# A nanobody against a T9SS sorting domain

Exposed β-strands pose an awkward chemical problem. They offer hydroxyls, backbone groups and nonpolar side chains close together, so a binder must cover the greasy parts without burying polar groups that have no partner. Here the target is a T9SS type A sorting domain-containing protein from a Rhodothermaceae bacterium, and the binder is a nanobody. All structures and binding effects described here are computed, and none is measured.

Target: MKIQFRLRSPTGSEETPENGKTDLLGNYPNPFTDATVISYQVGRPSHIVLEVFNTLGQSVRTLADHHHPAGKHTTILNADGLSTGTNSYRLTGDEIAKRTLQYLGK

Starting nanobody: EVQLVESGGGLVQPGGSLRLSCAASGYTYSILANGWYRQAPGKGREFVAAITSNGQTAYADSVKGRFTISRDNSKNTVYLQMNSLRAEDTAVYYCAADIDGPDDRWYWGQGTQVTVSS

The two are predicted to dock like this:
Amino acid sequence: MKIQFRLRSPTGSEETPENGKTDLLGNYPNPFTDATVISYQVGRPSHIVLEVFNTLGQSVRTLADHHHPAGKHTTILNADGLSTGTNSYRLTGDEIAKRTLQYLGK
Amino acid sequence: EVQLVESGGGLVQPGGSLRLSCAASGYTYSILANGWYRQAPGKGREFVAAITSNGQTAYADSVKGRFTISRDNSKNTVYLQMNSLRAEDTAVYYCAADIDGPDDRWYWGQGTQVTVSS
Repeated sequence: MKIQFRLRSPTGSEETPENGKTDLLGNYPNPFTDATVISYQVGRPSHIVLEVFNTLGQSVRTLADHHHPAGKHTTILNADGLSTGTNSYRLTGDEIAKRTLQYLGK
Repeated sequence: EVQLVESGGGLVQPGGSLRLSCAASGYTYSILANGWYRQAPGKGREFVAAITSNGQTAYADSVKGRFTISRDNSKNTVYLQMNSLRAEDTAVYYCAADIDGPDDRWYWGQGTQVTVSS
């Protein structure tokens, strides 16, 4: 097992420690037109709520609302029903994190 | 180091089908998500399809109903089944992967050419 880094590396180890802080890792692509993949870290087993908010601060999508084991997770955000422009997403668990994402529209 | 190798591209007539493959090797972490992207001459790279490790999928509107993304975890391979191909699908197709590792970046293959022409 190699020494772990905060950033992902092309040369990784077989196992990632579960000692990372609960946090959002970002989304790709960003900006996006059809869909984007959101990545996040869960620092210890906990209930995670992941929500998307429009430019008016209204919750328009819930992407996760269940117990997660510790580790890294992903989910897909489809653009269906999102407003063009800057939207935000929030992870709520043993920590709270928020990021923005850019939807270009069709 | 992680390597992604696309295959399965080629020349096909309109209405035809191709199946692209993307084999991953050299990594020590689980793949969290895979995607297919394409780039036509003179255009930017555009999203085609994505699949997560738990089976969520998404498609560009232009390919919905015609393309299907899938994974074979036993082979560390992602596929793109492309049916009812059109001239507008002509592009270099790139596979991408988001891995469970210390680096927060997507890994990219070299691309495979798909040409739809009569």

Numbering runs sequentially along each chain, with no antibody scheme. Every substitution is in the nanobody, and each variant is built from and compared with the reference, the best design so far.

## The CDR loops at the starting interface

If P102->V is introduced in CDR3, the predicted verdict for binding is little change. The proline rests against target F5 and L7, whereas valine finds no lasting partner in a shifted pose. That packing therefore seems dispensable, and the starting design remains the reference.

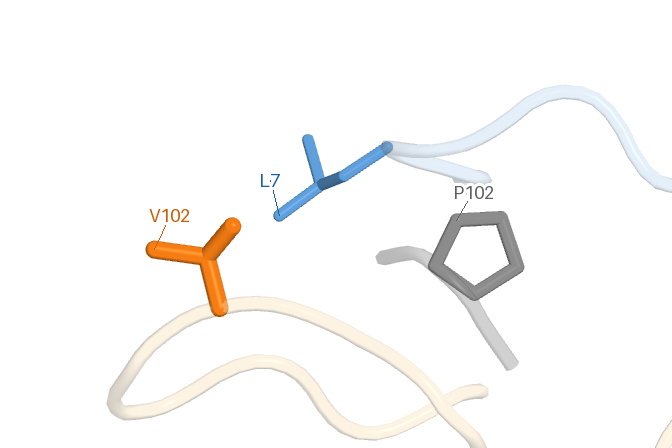
P102->V near target L7, with the old binder overlaid on the new pose; close-ups show the old side chain in gray, the new in orange and target residues in blue. Each close-up shows one of several predicted models, with close polar atoms joined by dashes; the text follows the consensus of the predictions, so the two can differ.

With T52->Y in CDR2, predicted binding suffers. The threonine lies against target T75 and I76, and the tyrosine variant cannot be placed reliably. A large ring may not fit so close to the strand.

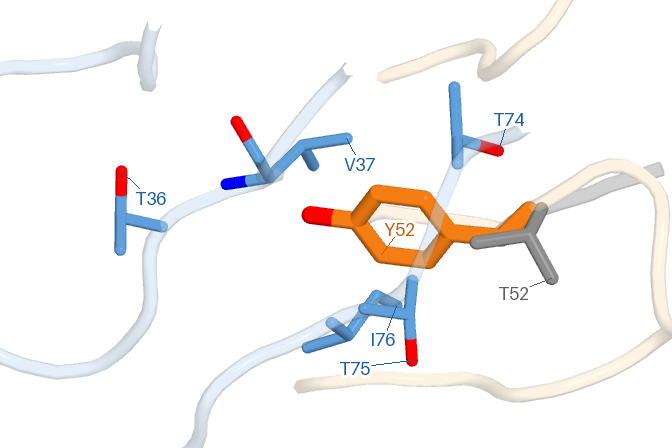
T52->Y overlaid on the earlier pose, with target T36, V37 and T74 to I76.

If D100->L were made in CDR3, binding would probably be compromised. The aspartate only grazes target K72, yet leucine leaves the binding mode uncertain. Lost charge attraction or an altered loop shape could be responsible.

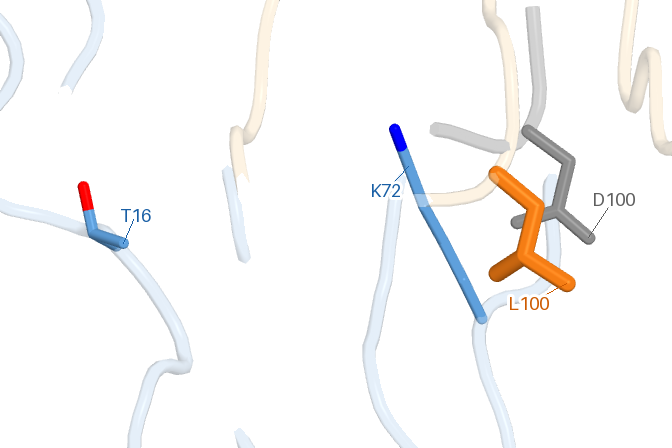
D100->L with target T16 and K72.

The Y59->F variant's predicted affinity is roughly maintained. Either ring at this CDR2 position just brushes target D34, although the pose moves. The hydroxyl appears to add little, and the reference stands.

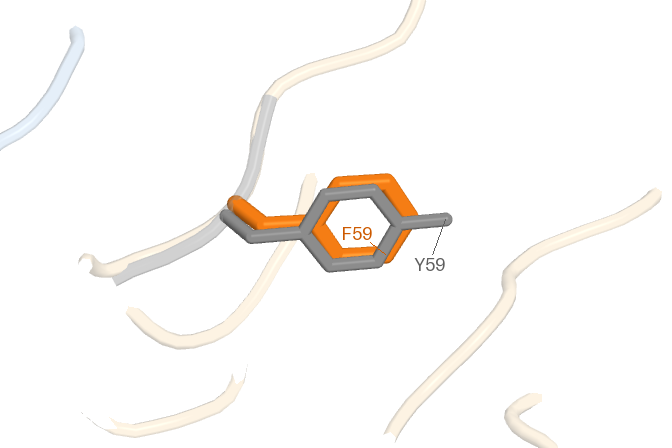
Y59->F, with no target residue near enough to draw.

Compared with the reference, the binder carrying Q56->G shows a predicted loss of affinity. This CDR2 glutamine hydrogen-bonds to target T75 and leans on I76. Glycine has no side chain for either job, which may be why no dependable pose emerges.

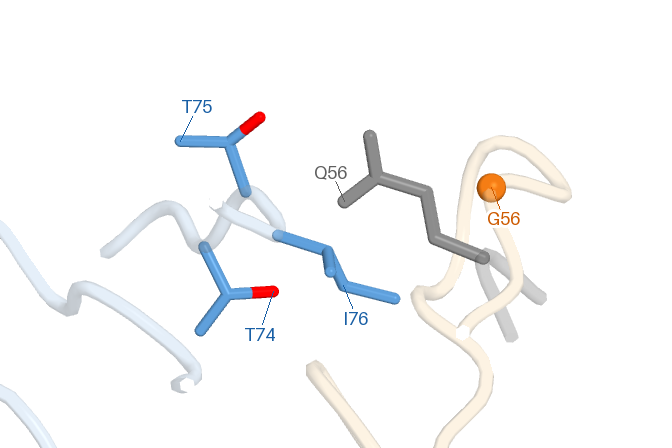
Q56->G with target T74, T75 and I76.

If Y29->G is introduced in CDR1, the computed verdict is about the same binding. The pose moves, but neither residue holds a persistent contact with the target, so the ring seems unnecessary at this stage. The reference keeps its tyrosine.

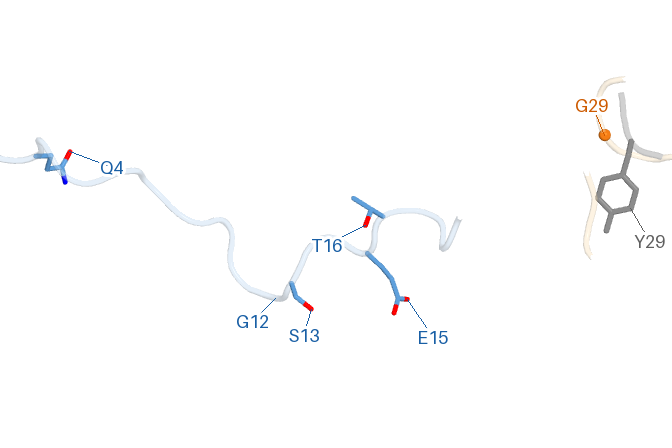
Y29->G with target Q4, G12, S13, E15 and T16.

As for Y59->G, predicted binding is essentially unaffected. The pose shifts, and glycine skims target D34 as tyrosine does. Together with the phenylalanine variant, this suggests that the side chain matters little. The reference is unchanged.

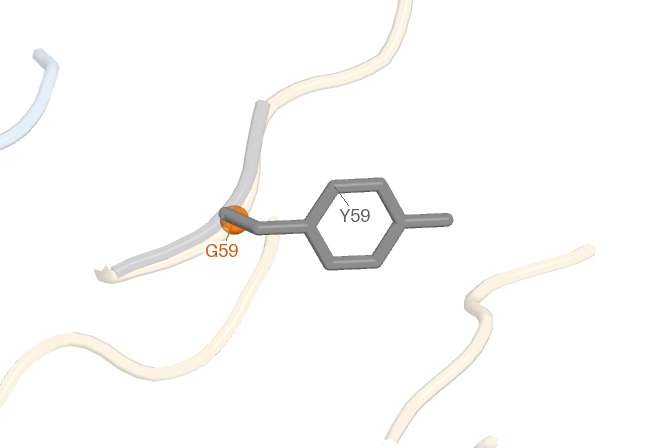
Y59->G, with no target residue within drawing range.

## CDR2 and CDR1 along the threonine-rich strand

If T52->N were made, binding would probably be greatly improved. Threonine only packs against target T75 and I76. In a shifted pose, asparagine stays against I76 and hydrogen-bonds to both the backbone and the side chain of T74. Its amide can donate and accept, which plausibly suits this polar strand and outweighs the lost contact between nanobody A58 and target I76. This variant becomes the reference.

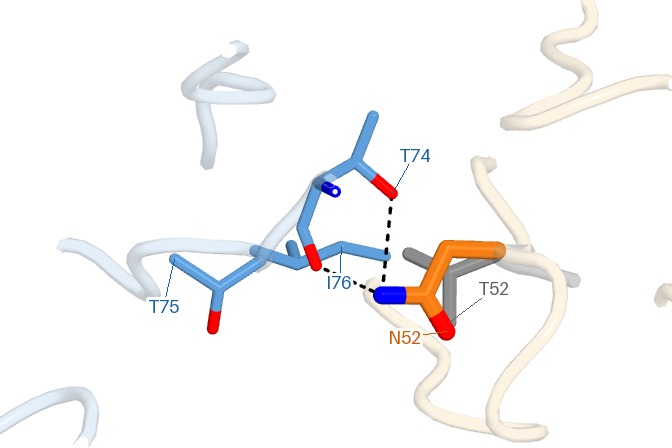
T52->N with target T74, T75 and I76.

The Q56->F variant's predicted affinity falls sharply. In the new reference, the glutamine hydrogen-bonds to target T75 and the backbone of I76, while also packing on I76. Phenylalanine cannot supply those bonds, and the model finds no convincing pose.

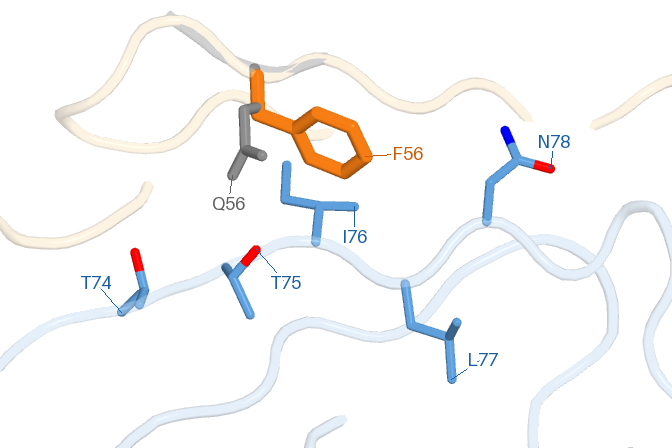
Q56->F overlaid on the earlier pose, with target T74 to N78.

Against the reference, the binder carrying Q56->W also shows a large predicted loss, again without a trustworthy pose. Tryptophan has a hydrogen-bond donor, but on a bulky, rigid ring. Since glycine and both aromatics fare worse, the position probably needs glutamine's mix of reach and polarity.

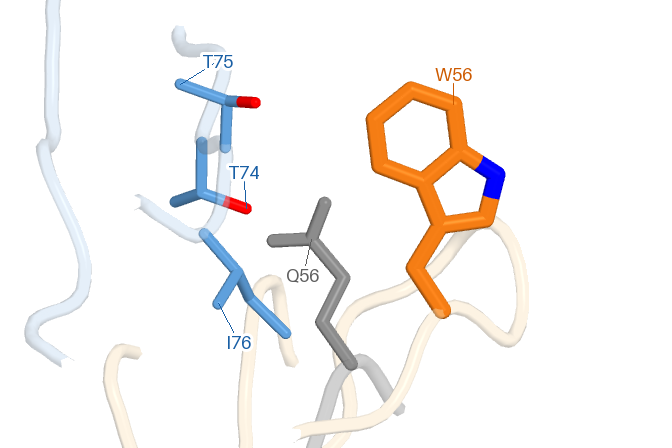
Q56->W with target T74, T75 and I76.

If A33->V is introduced in CDR1, the predicted verdict is severe impairment. Alanine lightly touches target V37 and T74, and with valine the complex is poorly defined. A light contact need not mean spare room: two extra methyl groups may crowd the interface or the nanobody itself.

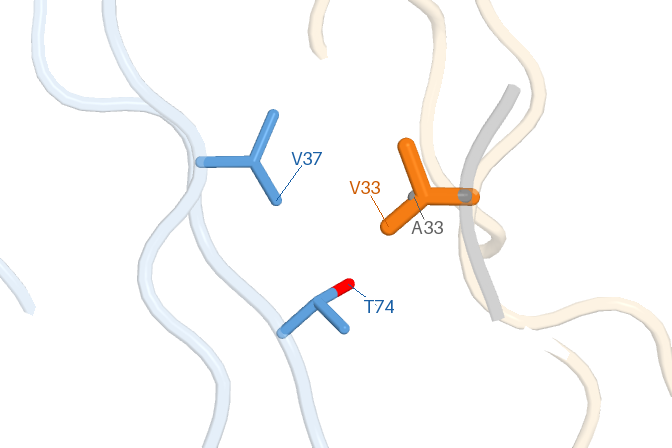
A33->V with target V37 and T74.

## CDR3 around the target's lysine and tyrosine

With G101->W, predicted binding improves. Tryptophan retains glycine's backbone hydrogen bond to target K72 and adds packing against P17. As the pose shifts, the salt bridge to K72 passes from nanobody D104 to D98, and nanobody I99 gains a backbone hydrogen bond to that lysine. Both the added nonpolar surface and the rearrangement may contribute. This variant is the new reference.

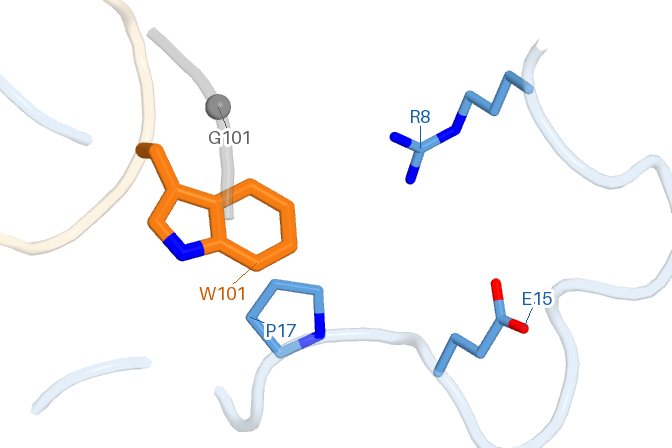
G101->W near target R8, E15 and P17, with the old binder overlaid on the new pose.

If W106->M were made in CDR3, binding would probably be badly compromised. Tryptophan spans target Y28 and V37, whereas methionine reaches only Y28. The pose moves and three hydrogen bonds disappear: nanobody N52 to target T74, Q56 to the I76 backbone, and the D103 backbone to K72. The broad ring may thus position the whole interface.

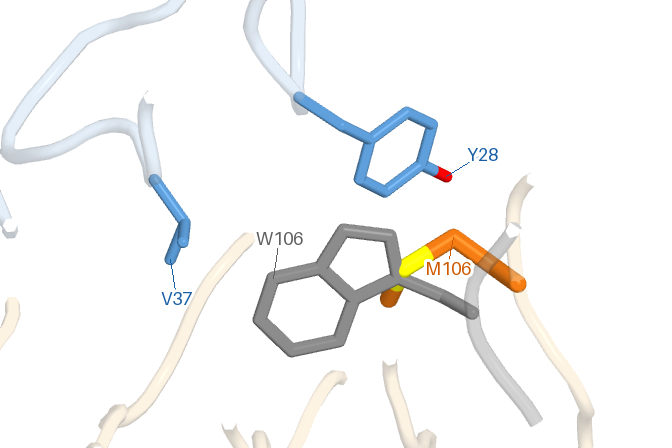
W106->M with target Y28 and V37.

The W106->T variant's computed affinity drops steeply too, and no reliable pose is found. Threonine is presumably too short to cover target Y28 and V37, supporting the idea that this patch needs a large, flat partner.

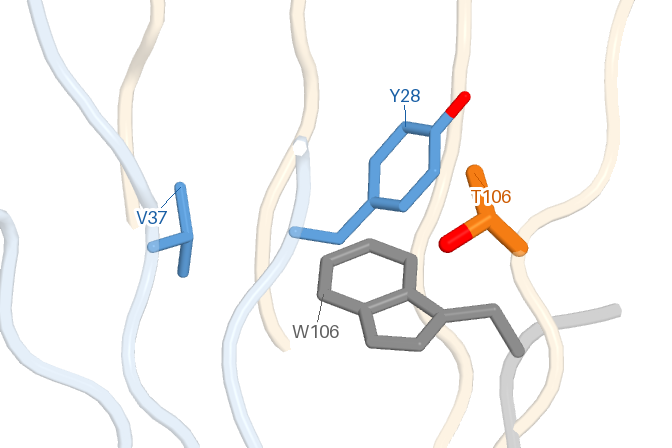
W106->T with target Y28 and V37.

Relative to the reference, the binder carrying P102->E shows a large predicted loss of affinity. The proline now brushes target P17, L25, Q41 and K72, while glutamate, in a shifted pose, grazes only G20. These faint contacts do not explain the size of the loss. Valine was tolerated in the starting design, so the added charge or the altered surroundings may matter more than the missing proline ring.

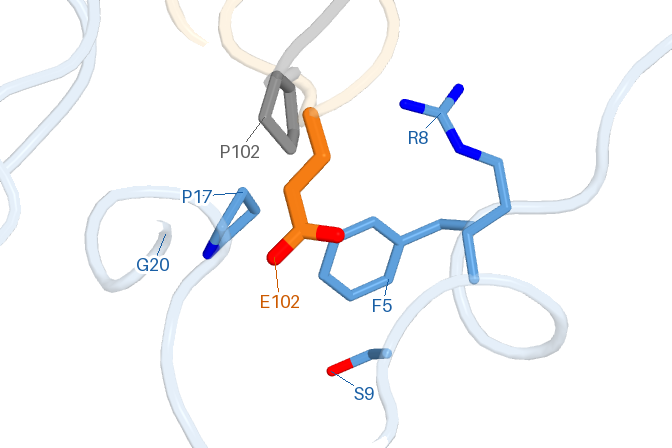
P102->E near target F5, R8, S9, P17 and G20, with the old binder overlaid on the new pose.

## The loops beside the target's strands

If N52->G is introduced, the predicted verdict is strong impairment. Glycine removes the amide that bonds to target T74 and packs on I76, and the pose becomes uncertain. With tyrosine also unfavorable and threonine well behind asparagine, both size and hydrogen-bond geometry seem to count here.

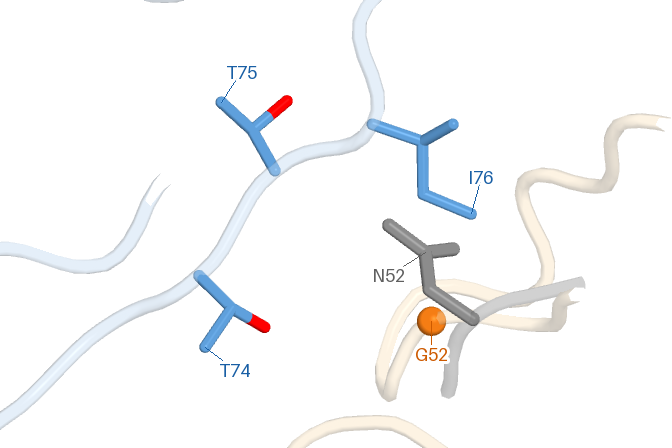
N52->G with target T74, T75 and I76.

With D104->L in CDR3, modelled binding improves. The aspartate, no longer paired with target K72, lies against L25. Leucine packs on both L25 and G26, and nanobody N54 gains a hydrogen bond to the target's T74 backbone. Replacing an unpaired charge beside a nonpolar patch probably makes the patch cheaper to bury. This variant becomes the reference.

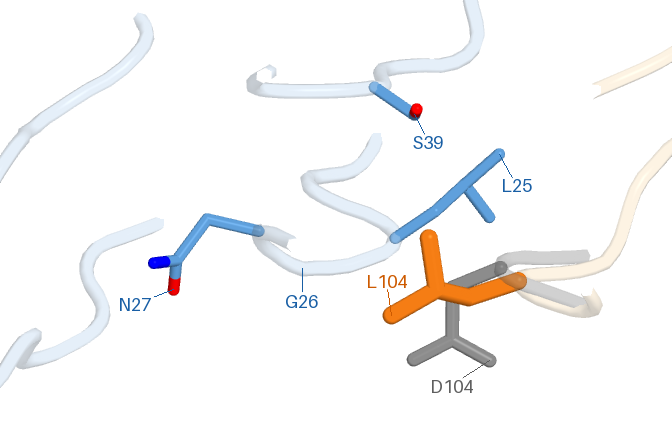
D104->L with target L25, G26, N27 and S39.

If L32->Q were made in CDR1, binding would probably be weakened. Glutamine keeps the backbone hydrogen bond to target T74 and the packing on K72, but loses leucine's packing on T74. Nanobody A33 settles against T74, while N54 loses its bond to that residue's backbone. Leucine likely suits the nonpolar parts of the lysine and threonine better than an amide does.

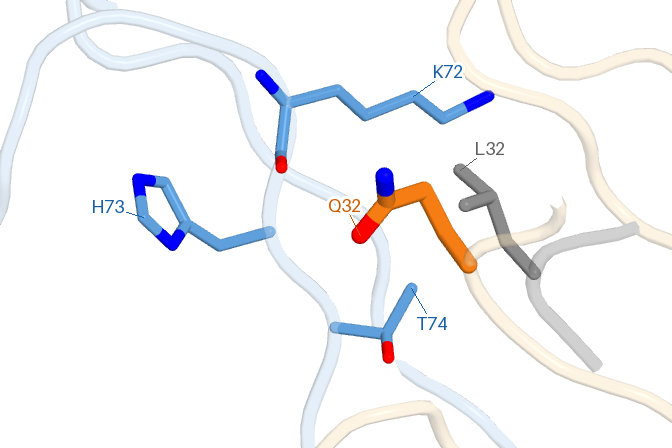
L32->Q with target K72, H73 and T74.

## What this target wants from a binder

The best design carries T52->N, G101->W and D104->L. It is predicted to bind far better than the start, and its interface is modelled with confidence.

Final nanobody: EVQLVESGGGLVQPGGSLRLSCAASGYTYSILANGWYRQAPGKGREFVAAINSNGQTAYADSVKGRFTISRDNSKNTVYLQMNSLRAEDTAVYYCAADIDWPDLRWYWGQGTQVTVSS

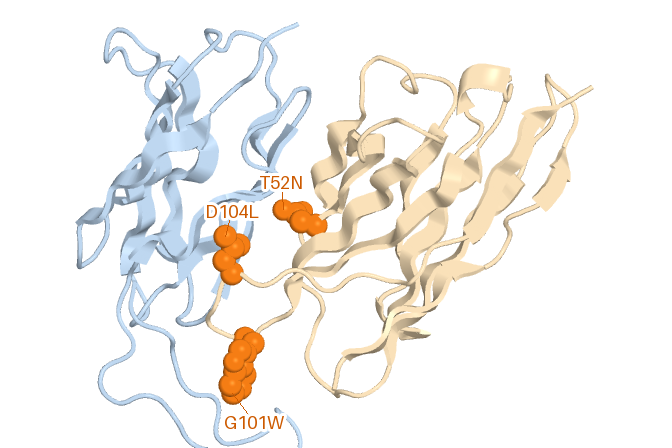
The final complex, with the target in pale blue, the binder in pale orange and side chains that differ from the start as orange spheres.

Along target K72 to I76, the predictions favor well-placed amides, nanobody N52 and Q56, beside a nonpolar L32 and a small A33. Target K72 is held by a salt bridge from nanobody D98 and by backbone hydrogen bonds from I99, W101 and D103.

Elsewhere they favor nonpolar cover: nanobody W106 across target Y28 and V37, L104 against L25 and G26, and W101 against a target proline, which is P10 in the final model. The nanobody's framework residues Y37, F47 and W108 also pack on the target, although no variant tests them. Nanobody positions 29 and 59 appear tolerant, at least in the starting design.

The predictions disfavor glycine or the tested aromatics at nanobody positions 52 and 56, extra bulk at 33, smaller side chains at 106, glutamine at 32 and glutamate at 102. Nor is added hydrophobicity a general remedy: leucine is favored over aspartate at 104 but disfavored at 100.